Biochemist: The target is a PemK/MazF family toxin from a type II toxin-antitoxin system: MALKLQKGEVRRTWVPFNDQPSQAKFRPVVVLGWSKFGPGEDAVVLTVPITSFDGQAKPLNGDIELDWKACGLTKKSWARARRVWGVDPKIIDQHYCPGRITSSEMSLILLEIEAMF

The starting design is a 73-residue minibinder: QRIYGFDLEAESPESRDGVKSTLHIIFVMAEGDEELRRRARKLFRRLVKSSEVTPEIIRELNELKEAVKKFLQ

The predicted pose of the binder on its target:
């Protein structure tokens, strides 16, 4: 039985490093939605990675600060809206979903992605 | 290369992969507007059948970008 994803959910998946794209880290993401364009085309889940404060990280342009407690994260966090990562649904962790971001946070993320058009 | 997905920031916006990625994003953004989603799906199918990214494909992509901007307003 396939787990249905809902937009705004915090999930985990493999996200490659920008500077070392042959390597990936299993990390939290916001699910933006999914698409499939027809029979024989793979489904793609759109995500943006979540970056959390570790004492040294600073936000990048376009990062959207999340109400981290409200969506079940454990520390100050941002959605990295300018790093849209599309993935195969099969690699999304079906068991990790501590919460969902708000519709206002989703709107800010989508507007930031639209601004890159 | 073996890729489980795509990274919008890393792709040229007028390359085949860039257009495909943009259409996935447009489709997700267009939730609630079935005509926009139909247009995105139709353009994706045209791209898959085409041997190149034609100026017509780029023009329709740009029209879809503008339409989704208005929808998100």
């Amino acid at each position: 039985m396939a787990l249905k994803l809902q937009k705004g959910e915090v999930r985990r998946t493999w996200v490659p490093f920008n500077d070392q794209p042959s390597q990936a880290k299993f990390r939290p993401v916001v699910v933006l939605g999914w698409s499939k364009f027809g029979p024989g085309e793979d489904a793609v889940v759109l995500t943006v990675p979540i970056t959390s404060f570790d004492g040294q990280a600073k936000p990048l342009n376009g990062d959207i600060e999340l109400d981290w407690k409200a969506c079940g994260l454990t520390k100050k966090s941002w959605a990295r809206a300018r790093r849209v990562w599309g993935v195969d649904p099969k690699i999304i962790d079906q068991h990790y979903c501590p919460g969902r971001i708000t519709s206002s946070e989703m709107s800010l993320i989508l507007l930031e992605i639209e601004a890159m058009f | 290369q073996r890729i489980y997905g795509f990274d919008l920031e890393a792709e040229s916006p007028e390359s085949r992969d860039g257009v495909k990625s943009t259409l996935h994003i447009i489709f997700v953004m267009a939730e609630g507007d079935e005509e926009l989603r139909r247009r995105a799906r139709k353009l994706f199918r045209r791209l898959v059948k085409s041997s190149e990214v034609t100026p017509e494909i780029i023009r329709e992509l740009n029209e879809l970008k503008e339409a989704v901007k208005k929808f998100l307003q």

What does the site look like?

Structural biologist: The binder's first helix lies across target residues L32 to F37, V44 and L46, reaching the helix that carries L110, I113 and E114, and F117 beyond it. The binder's N-terminal strand runs near target residues R83 to D88. All structures and outcomes here come from computer predictions, with no experimental confirmation.

Biochemist: I'll name the binder's substitutions, then the target residues they originally touch. The best design so far is our reference. Trial 1 is I3H+Y4I+G5L+D7N. The first three only graze the W85 to D88 stretch, while D7 forms a salt bridge with R83.

Structural biologist: The set is predicted to be helpful and becomes the reference. H3 hydrogen-bonds to D88 and touches I91, I4 rests on P16 and W85, and N7 meets W85. L5 covers V44, V87 and D88, with a backbone hydrogen bond to G86. Binder E9 takes over the R83 bridge. A better-anchored strand probably explains the gain, though no single substitution can claim it.

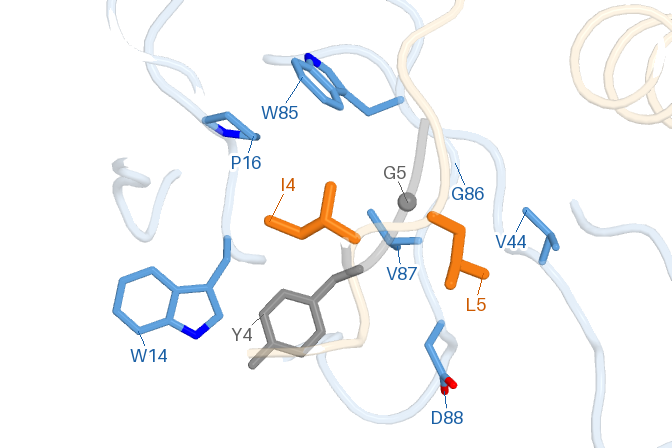
Y4I and G5L near target P16, V44 and W85 to D88, with old side chains gray, new ones orange and target residues blue. Dashes in these pictures mark polar contacts in a single prediction; the discussion ignores those that don't recur across predictions.

Biochemist: Trial 2 is I25F+E31R. I25 sits against L46, V84 and F117, and E31 pairs with K7.

Structural biologist: It comes out behind in the prediction. F25 reaches L110 and I113, but binder M29 loses I113 and E114, and binder I26 loses F117. The ring may crowd its neighbours, while R31 puts a positive charge beside the target's K7.

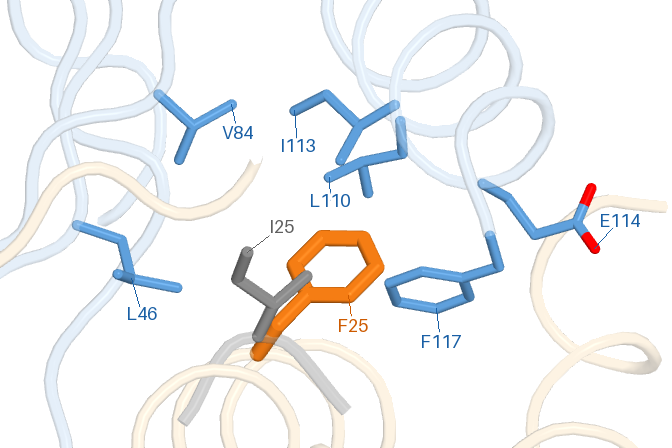
I25F among target L46, V84, L110, I113 and F117.

Biochemist: What about L5F+L23N? L5 lies on V44, V87 and D88, and L23 on F37.

Structural biologist: That is expected to reduce affinity sharply. No reliable binding pose emerges, so the cause is unclear, though polar asparagine may be a poor partner for the F37 ring.

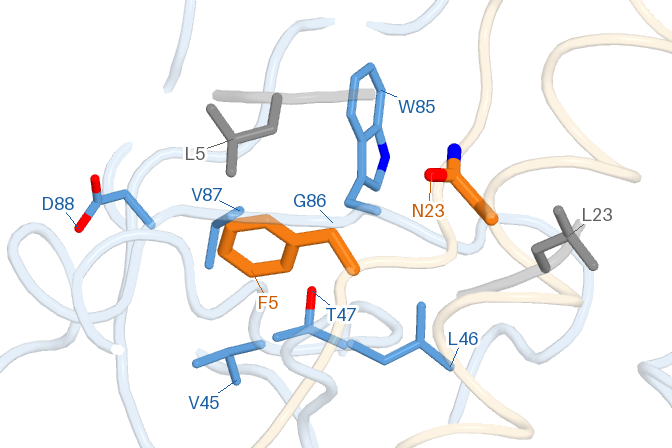
L5F and L23N overlaid on the earlier pose, with target L46 and W85 to D88.

Biochemist: Trial 4 is L23I+V28I+F44L+L72A. L23 and F44 touch F37, V28 nestles against L32, G33, W34 and L46, and L72 meets E114.

Structural biologist: The prediction puts it far behind. I23 has no stable partner, I28 loses L32, L44 keeps F37, and A72 touches L111. Even conservative hydrophobic swaps can apparently spoil the fit.

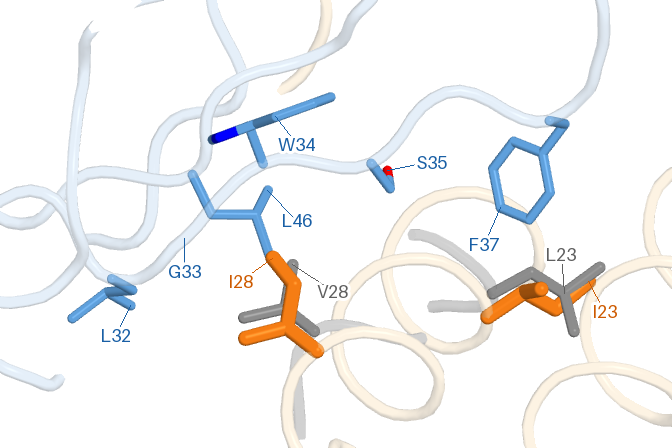
V28I and L23I beside target L32 to S35, F37 and L46.

Biochemist: And E9D+H24K? E9 bridges to R83, while H24 hydrogen-bonds to S35 and leans on F37 and V44.

Structural biologist: The pair is predicted to be very harmful. The shorter D9 only brushes R83, and K24 keeps F37 and V44 but loses the S35 bond. Both polar links probably depend on precise reach.

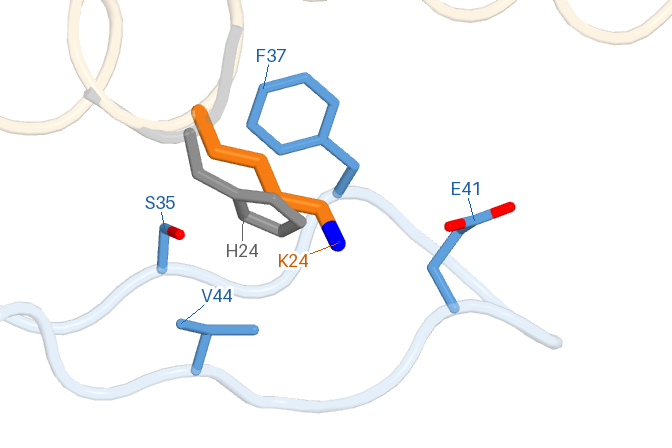
H24K near target S35, F37, E41 and V44.

Biochemist: Trial 6 is T22I+V28A. T22 touches F117, and V28 covers L32 to W34 and L46.

Structural biologist: Affinity is expected to drop. I22 keeps F117, but A28 gives up L32 and W34. Since isoleucine also lost L32, valine may be the size this hollow suits.

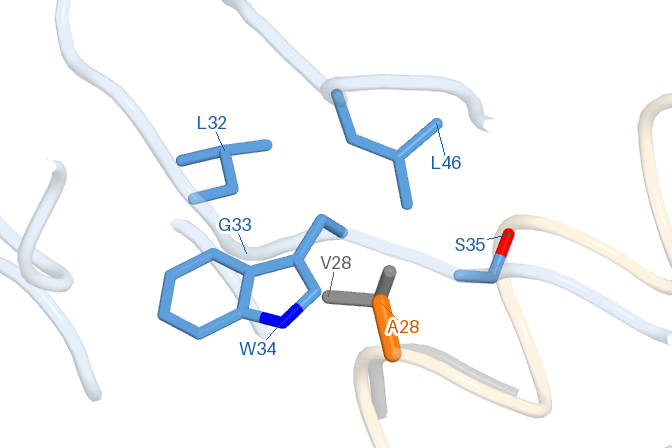
V28A against target L32, G33, W34 and L46.

Biochemist: How about I4D+N7L+M29F+F44V? I4 touches P16 and W85, N7 touches W85, M29 spans L110, I113, E114 and F117, and F44 meets F37.

Structural biologist: It comes out far behind in the prediction. D4 and L7 scarcely reach the target, F29 keeps only L110 and I113, and V44 of the binder still meets F37. Aspartate likely suits the nonpolar P16 and W85 surface poorly, and a rigid ring may not follow the helix as methionine does.

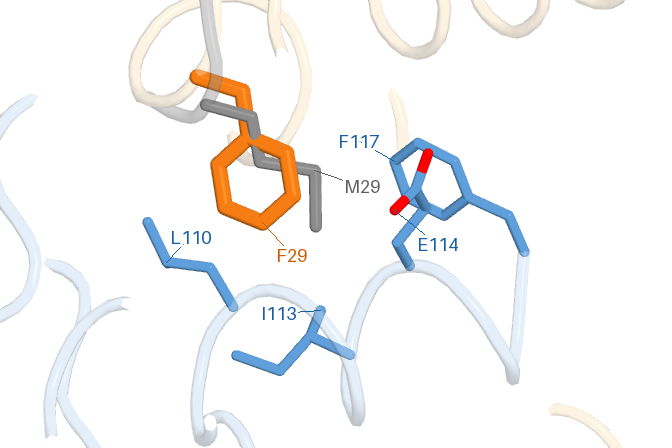
M29F beside target L110, I113, E114 and F117.

Biochemist: Trial 8 is F27N+M29D+K69I+L72M. F27 lies on S35 and F37, M29 on the L110 to F117 patch, and K69 and L72 on E114.

Structural biologist: These are predicted to be severely harmful, leaving no dependable pose. A carboxylate between hydrophobic residues and acidic E114 is one plausible cause.

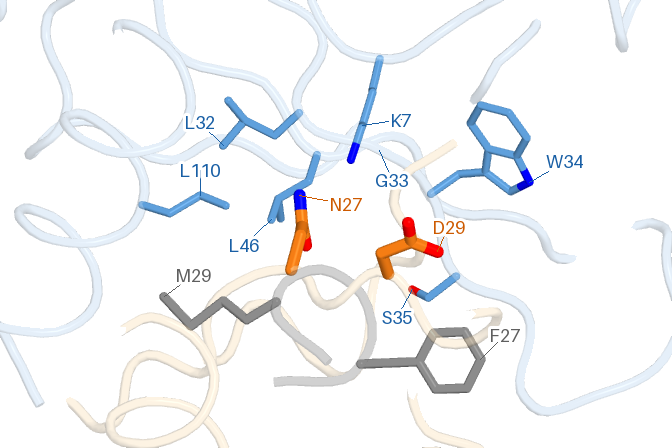
M29D and F27N overlaid on the earlier pose, with target L32 to S35, L46 and L110.

Biochemist: Trial 9 is I25V+E31D. I25 contacts L46, V84 and F117, and E31 bridges to K7.

Structural biologist: This is expected to enhance affinity, and both substitutions join the reference. V25 keeps L46 and F117 while releasing V84, D31 retains the salt bridge, and binder L5 now packs against G86. The smaller valine may let the strand settle, but the contacts explain little.

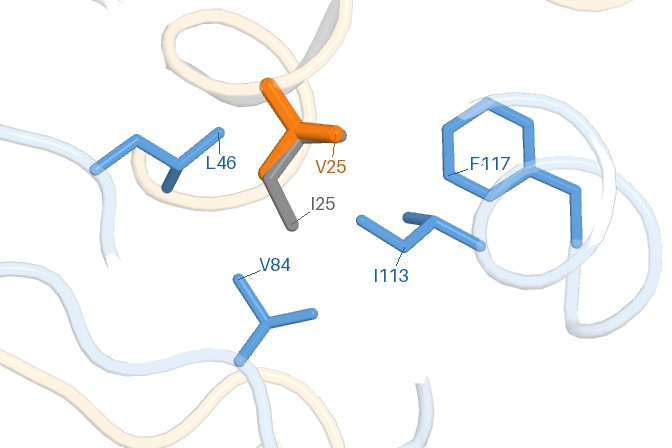
I25V among target L46, V84, I113 and F117.

Biochemist: What happens with I4Y+V25Y? I4 now touches W14, P16 and W85, and V25 touches L46 and F117.

Structural biologist: The predicted harm is large. Y4 loses W14, Y25 trades L46 for I113, and binder L5 loses packing on G86 and D88. As with phenylalanine, a ring at 25 seems too bulky.

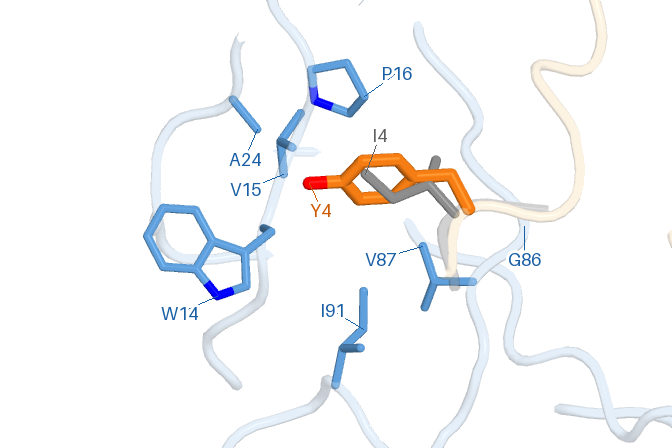
I4Y near target W14, P16, V87 and I91.

Biochemist: Trial 11 is L5F+L8M+F27W+F44Y. L5 covers V44 and G86 to D88, L8 holds V84, F27 touches S35 and F37, and F44 touches F37 and E41.

Structural biologist: Together they are predicted to be harmless, without gain, so the reference stays. F5 adds D42, M8 adds I113, M116 and F117, W27 adds W34, and Y44 hydrogen-bonds to E41. More contact need not mean a better design. Phenylalanine can evidently fit at 5, which shifts suspicion in trial 3 toward L23N.

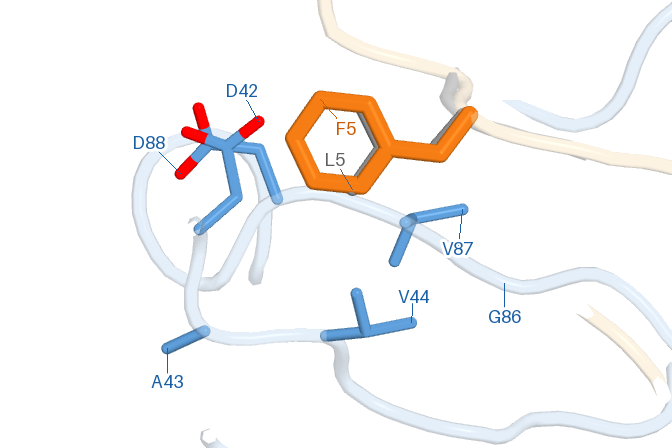
L5F beside target D42, V44 and G86 to D88.

Biochemist: And L5Y+F6H? Both original residues touch V44 and make backbone hydrogen bonds to G86, and F6 also reaches L46.

Structural biologist: The pair comes out behind in the prediction. Both new residues merely skim the target, the G86 bonds vanish, and binder L8 loses its backbone bond to V84. More polar rings may sit badly on this hydrophobic surface, loosening the strand.

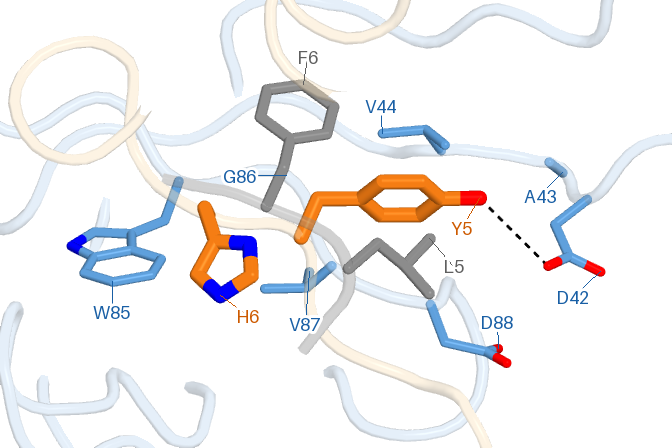
L5Y and F6H near target V44 and W85 to D88.

Biochemist: Trial 13 is L23D+D31E+R45Y+L72T. L23 rests on F37, which R45 only grazes, D31 pairs with K7, and L72 touches L110 and E114.

Structural biologist: Expected affinity falls steeply, and no trustworthy pose remains. E31 worked in earlier references, so a charge facing F37 is a likelier culprit, though it isn't isolated.

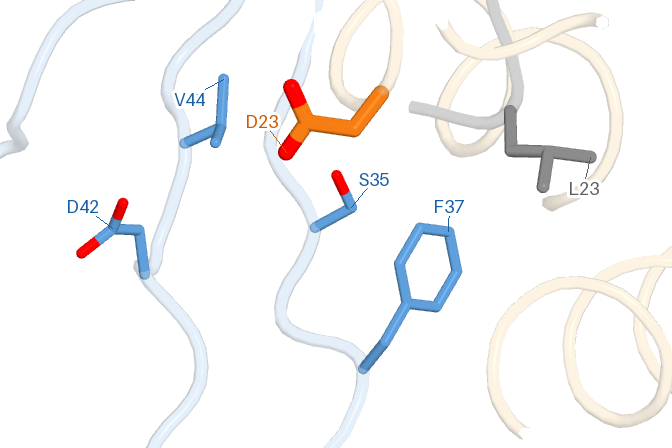
L23D overlaid on the earlier pose, with target S35, F37, D42 and V44.

Biochemist: What about I4Y+F6M+T22W+F27T? I4 touches W14, P16 and W85; F6 touches V44, L46 and G86; T22 meets F117; and F27 meets S35 and F37.

Structural biologist: They are predicted to be harmful. Y4 exchanges W85 for I91, W22 adds M116, and M6 and T27 keep their partners. Binder V25 loses F117, and binder H3 no longer packs on D88, so the new shapes may shift the fit.

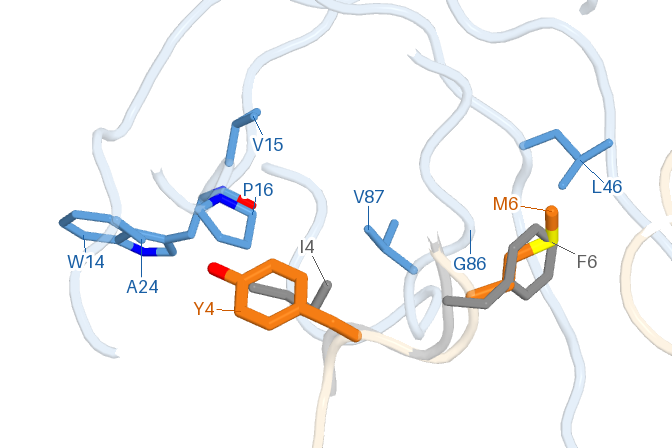
I4Y and F6M near target W14, P16, L46 and G86.

Biochemist: Trial 15 is H3Y+D31E. H3 hydrogen-bonds to D88 and touches I91, and D31 bridges to K7.

Structural biologist: The prediction comes out level, leaving the reference unchanged. Y3 loses the side-chain bond to D88 but keeps the backbone one and adds K90. E31 still bridges to K7. Either acid seems adequate, hinting that I25V drove the gain in trial 9.

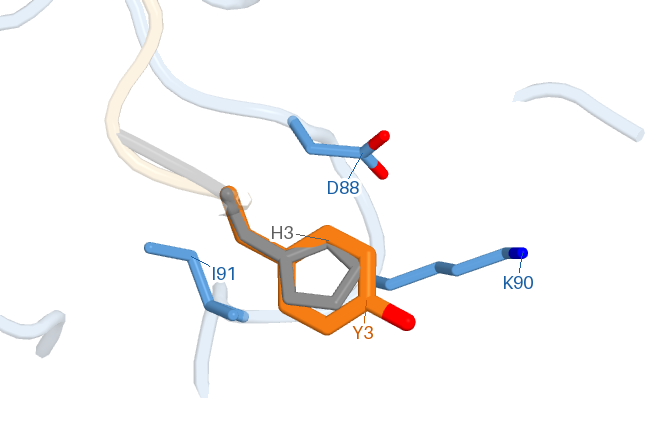
H3Y beside target D88, K90 and I91.

Biochemist: And N7Q+F27Y? N7 lies on W85, and F27 on S35 and F37.

Structural biologist: Affinity is expected to stay about the same, so neither is adopted. Both keep their partners, probably because the amide and the aromatic ring are preserved.

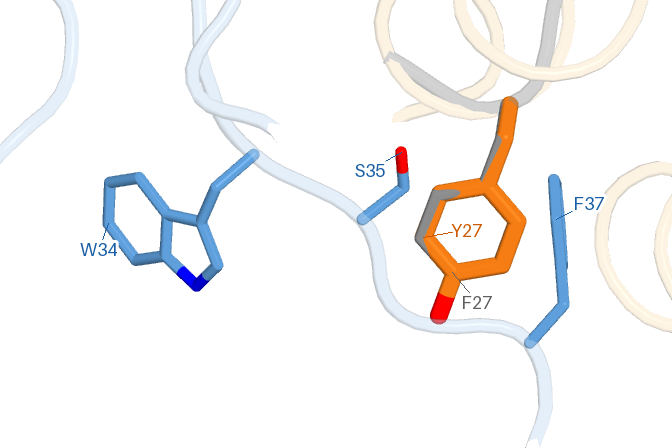
F27Y near target W34, S35 and F37.

Biochemist: Trial 17 is L5E+M29E+A40E+R45Y. L5 covers V44 and G86 to D88, M29 spans L110 to F117, and A40 and R45 just brush F37.

Structural biologist: This lands far behind in the prediction, with no credible pose. Glutamates at 5 and 29 would replace hydrophobic packing with negative charge near the target's D88 and E114, which is probably costly.

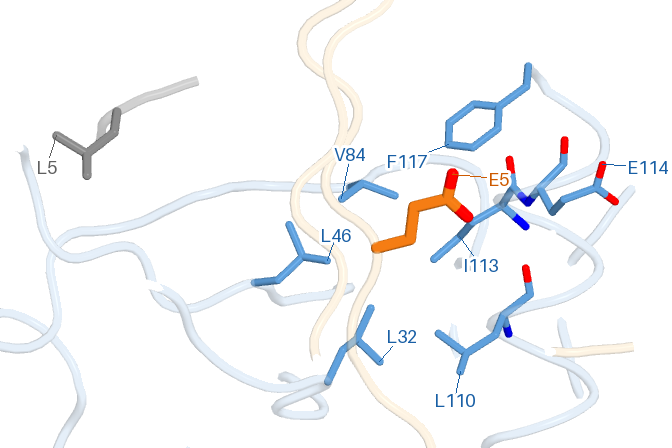
L5E overlaid on the earlier pose, with target L46, V84, I113 and F117.

Biochemist: How about F6Y+F27I? F6 touches V44 and L46 and bonds to G86, while F27 touches S35 and F37.

Structural biologist: The combination is predicted to be harmful. I27 keeps its partners, but Y6 leaves the G86 pairing and touches M116 instead. The added hydroxyl may be unwelcome against V44 and L46, displacing the strand.

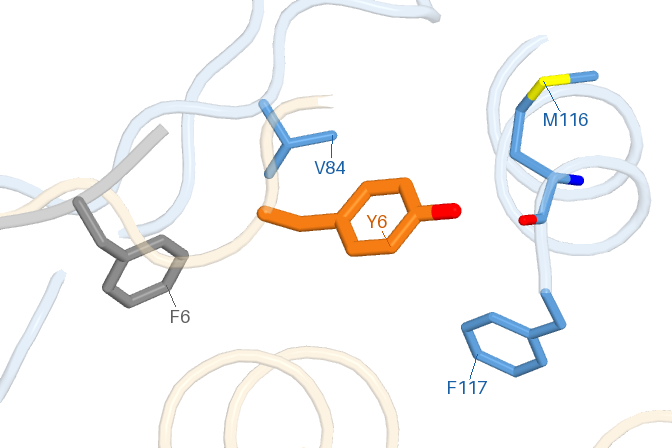
F6Y near target V84, M116 and F117, with the old binder overlaid on the new pose.

Biochemist: Trial 19 is L5V+N7L+L23D+A40N. L5 lies on V44 and G86 to D88, N7 on W85, and L23 on F37, which A40 grazes.

Structural biologist: A large reduction in affinity is expected, and the pose is unresolved. Every variant replacing L23 fares very badly in the predictions, although always alongside other substitutions.

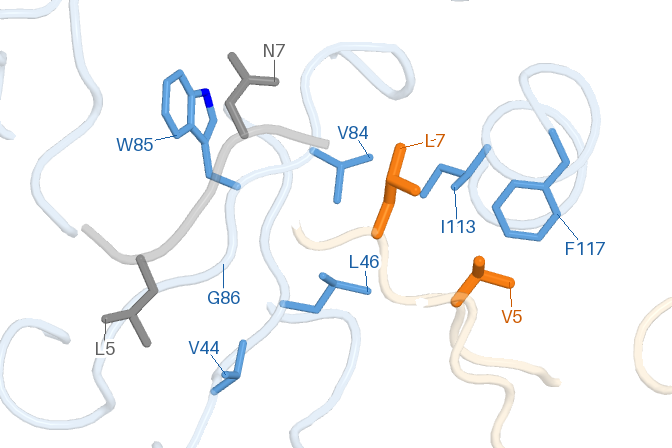
L5V and N7L overlaid on the earlier pose, with target V44, L46 and V84 to G86.

Biochemist: So which design is best overall?

Structural biologist: The one from trial 9, carrying I3H+Y4I+G5L+D7N+I25V+E31D. It comes out far ahead of the start in the prediction, with a confidently modelled interface: QRHILFNLEAESPESRDGVKSTLHVIFVMADGDEELRRRARKLFRRLVKSSEVTPEIIRELNELKEAVKKFLQ

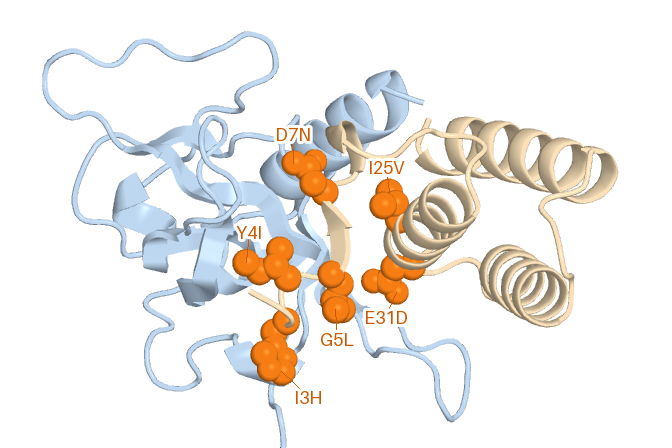
The final complex, with the target pale blue, the binder pale orange and side chains differing from the start as orange spheres.

Biochemist: What does this target want from a binder?

Structural biologist: The predictions favor a strand whose backbone pairs with the target's V84, G86 and D88, with isoleucine at binder position 4, leucine or phenylalanine at 5, and phenylalanine at 6. On the helix, they favor L23 and an aromatic residue at 27 against the target's F37, compact valines at 25 and 28 against its L46, and flexible M29 along its L110 to F117 patch. The preferred polar links are binder H24 to S35, binder E9 to R83, and an acid at 31 to K7. Binder positions 3, 7, 8 and 44 appear to allow some variation.

Avoid rings at 25, polar rings at 5 and 6, acids at 4, 5, 23 and 29, and positive charge at 31. Because substitutions always came in groups, each of these preferences is an inference.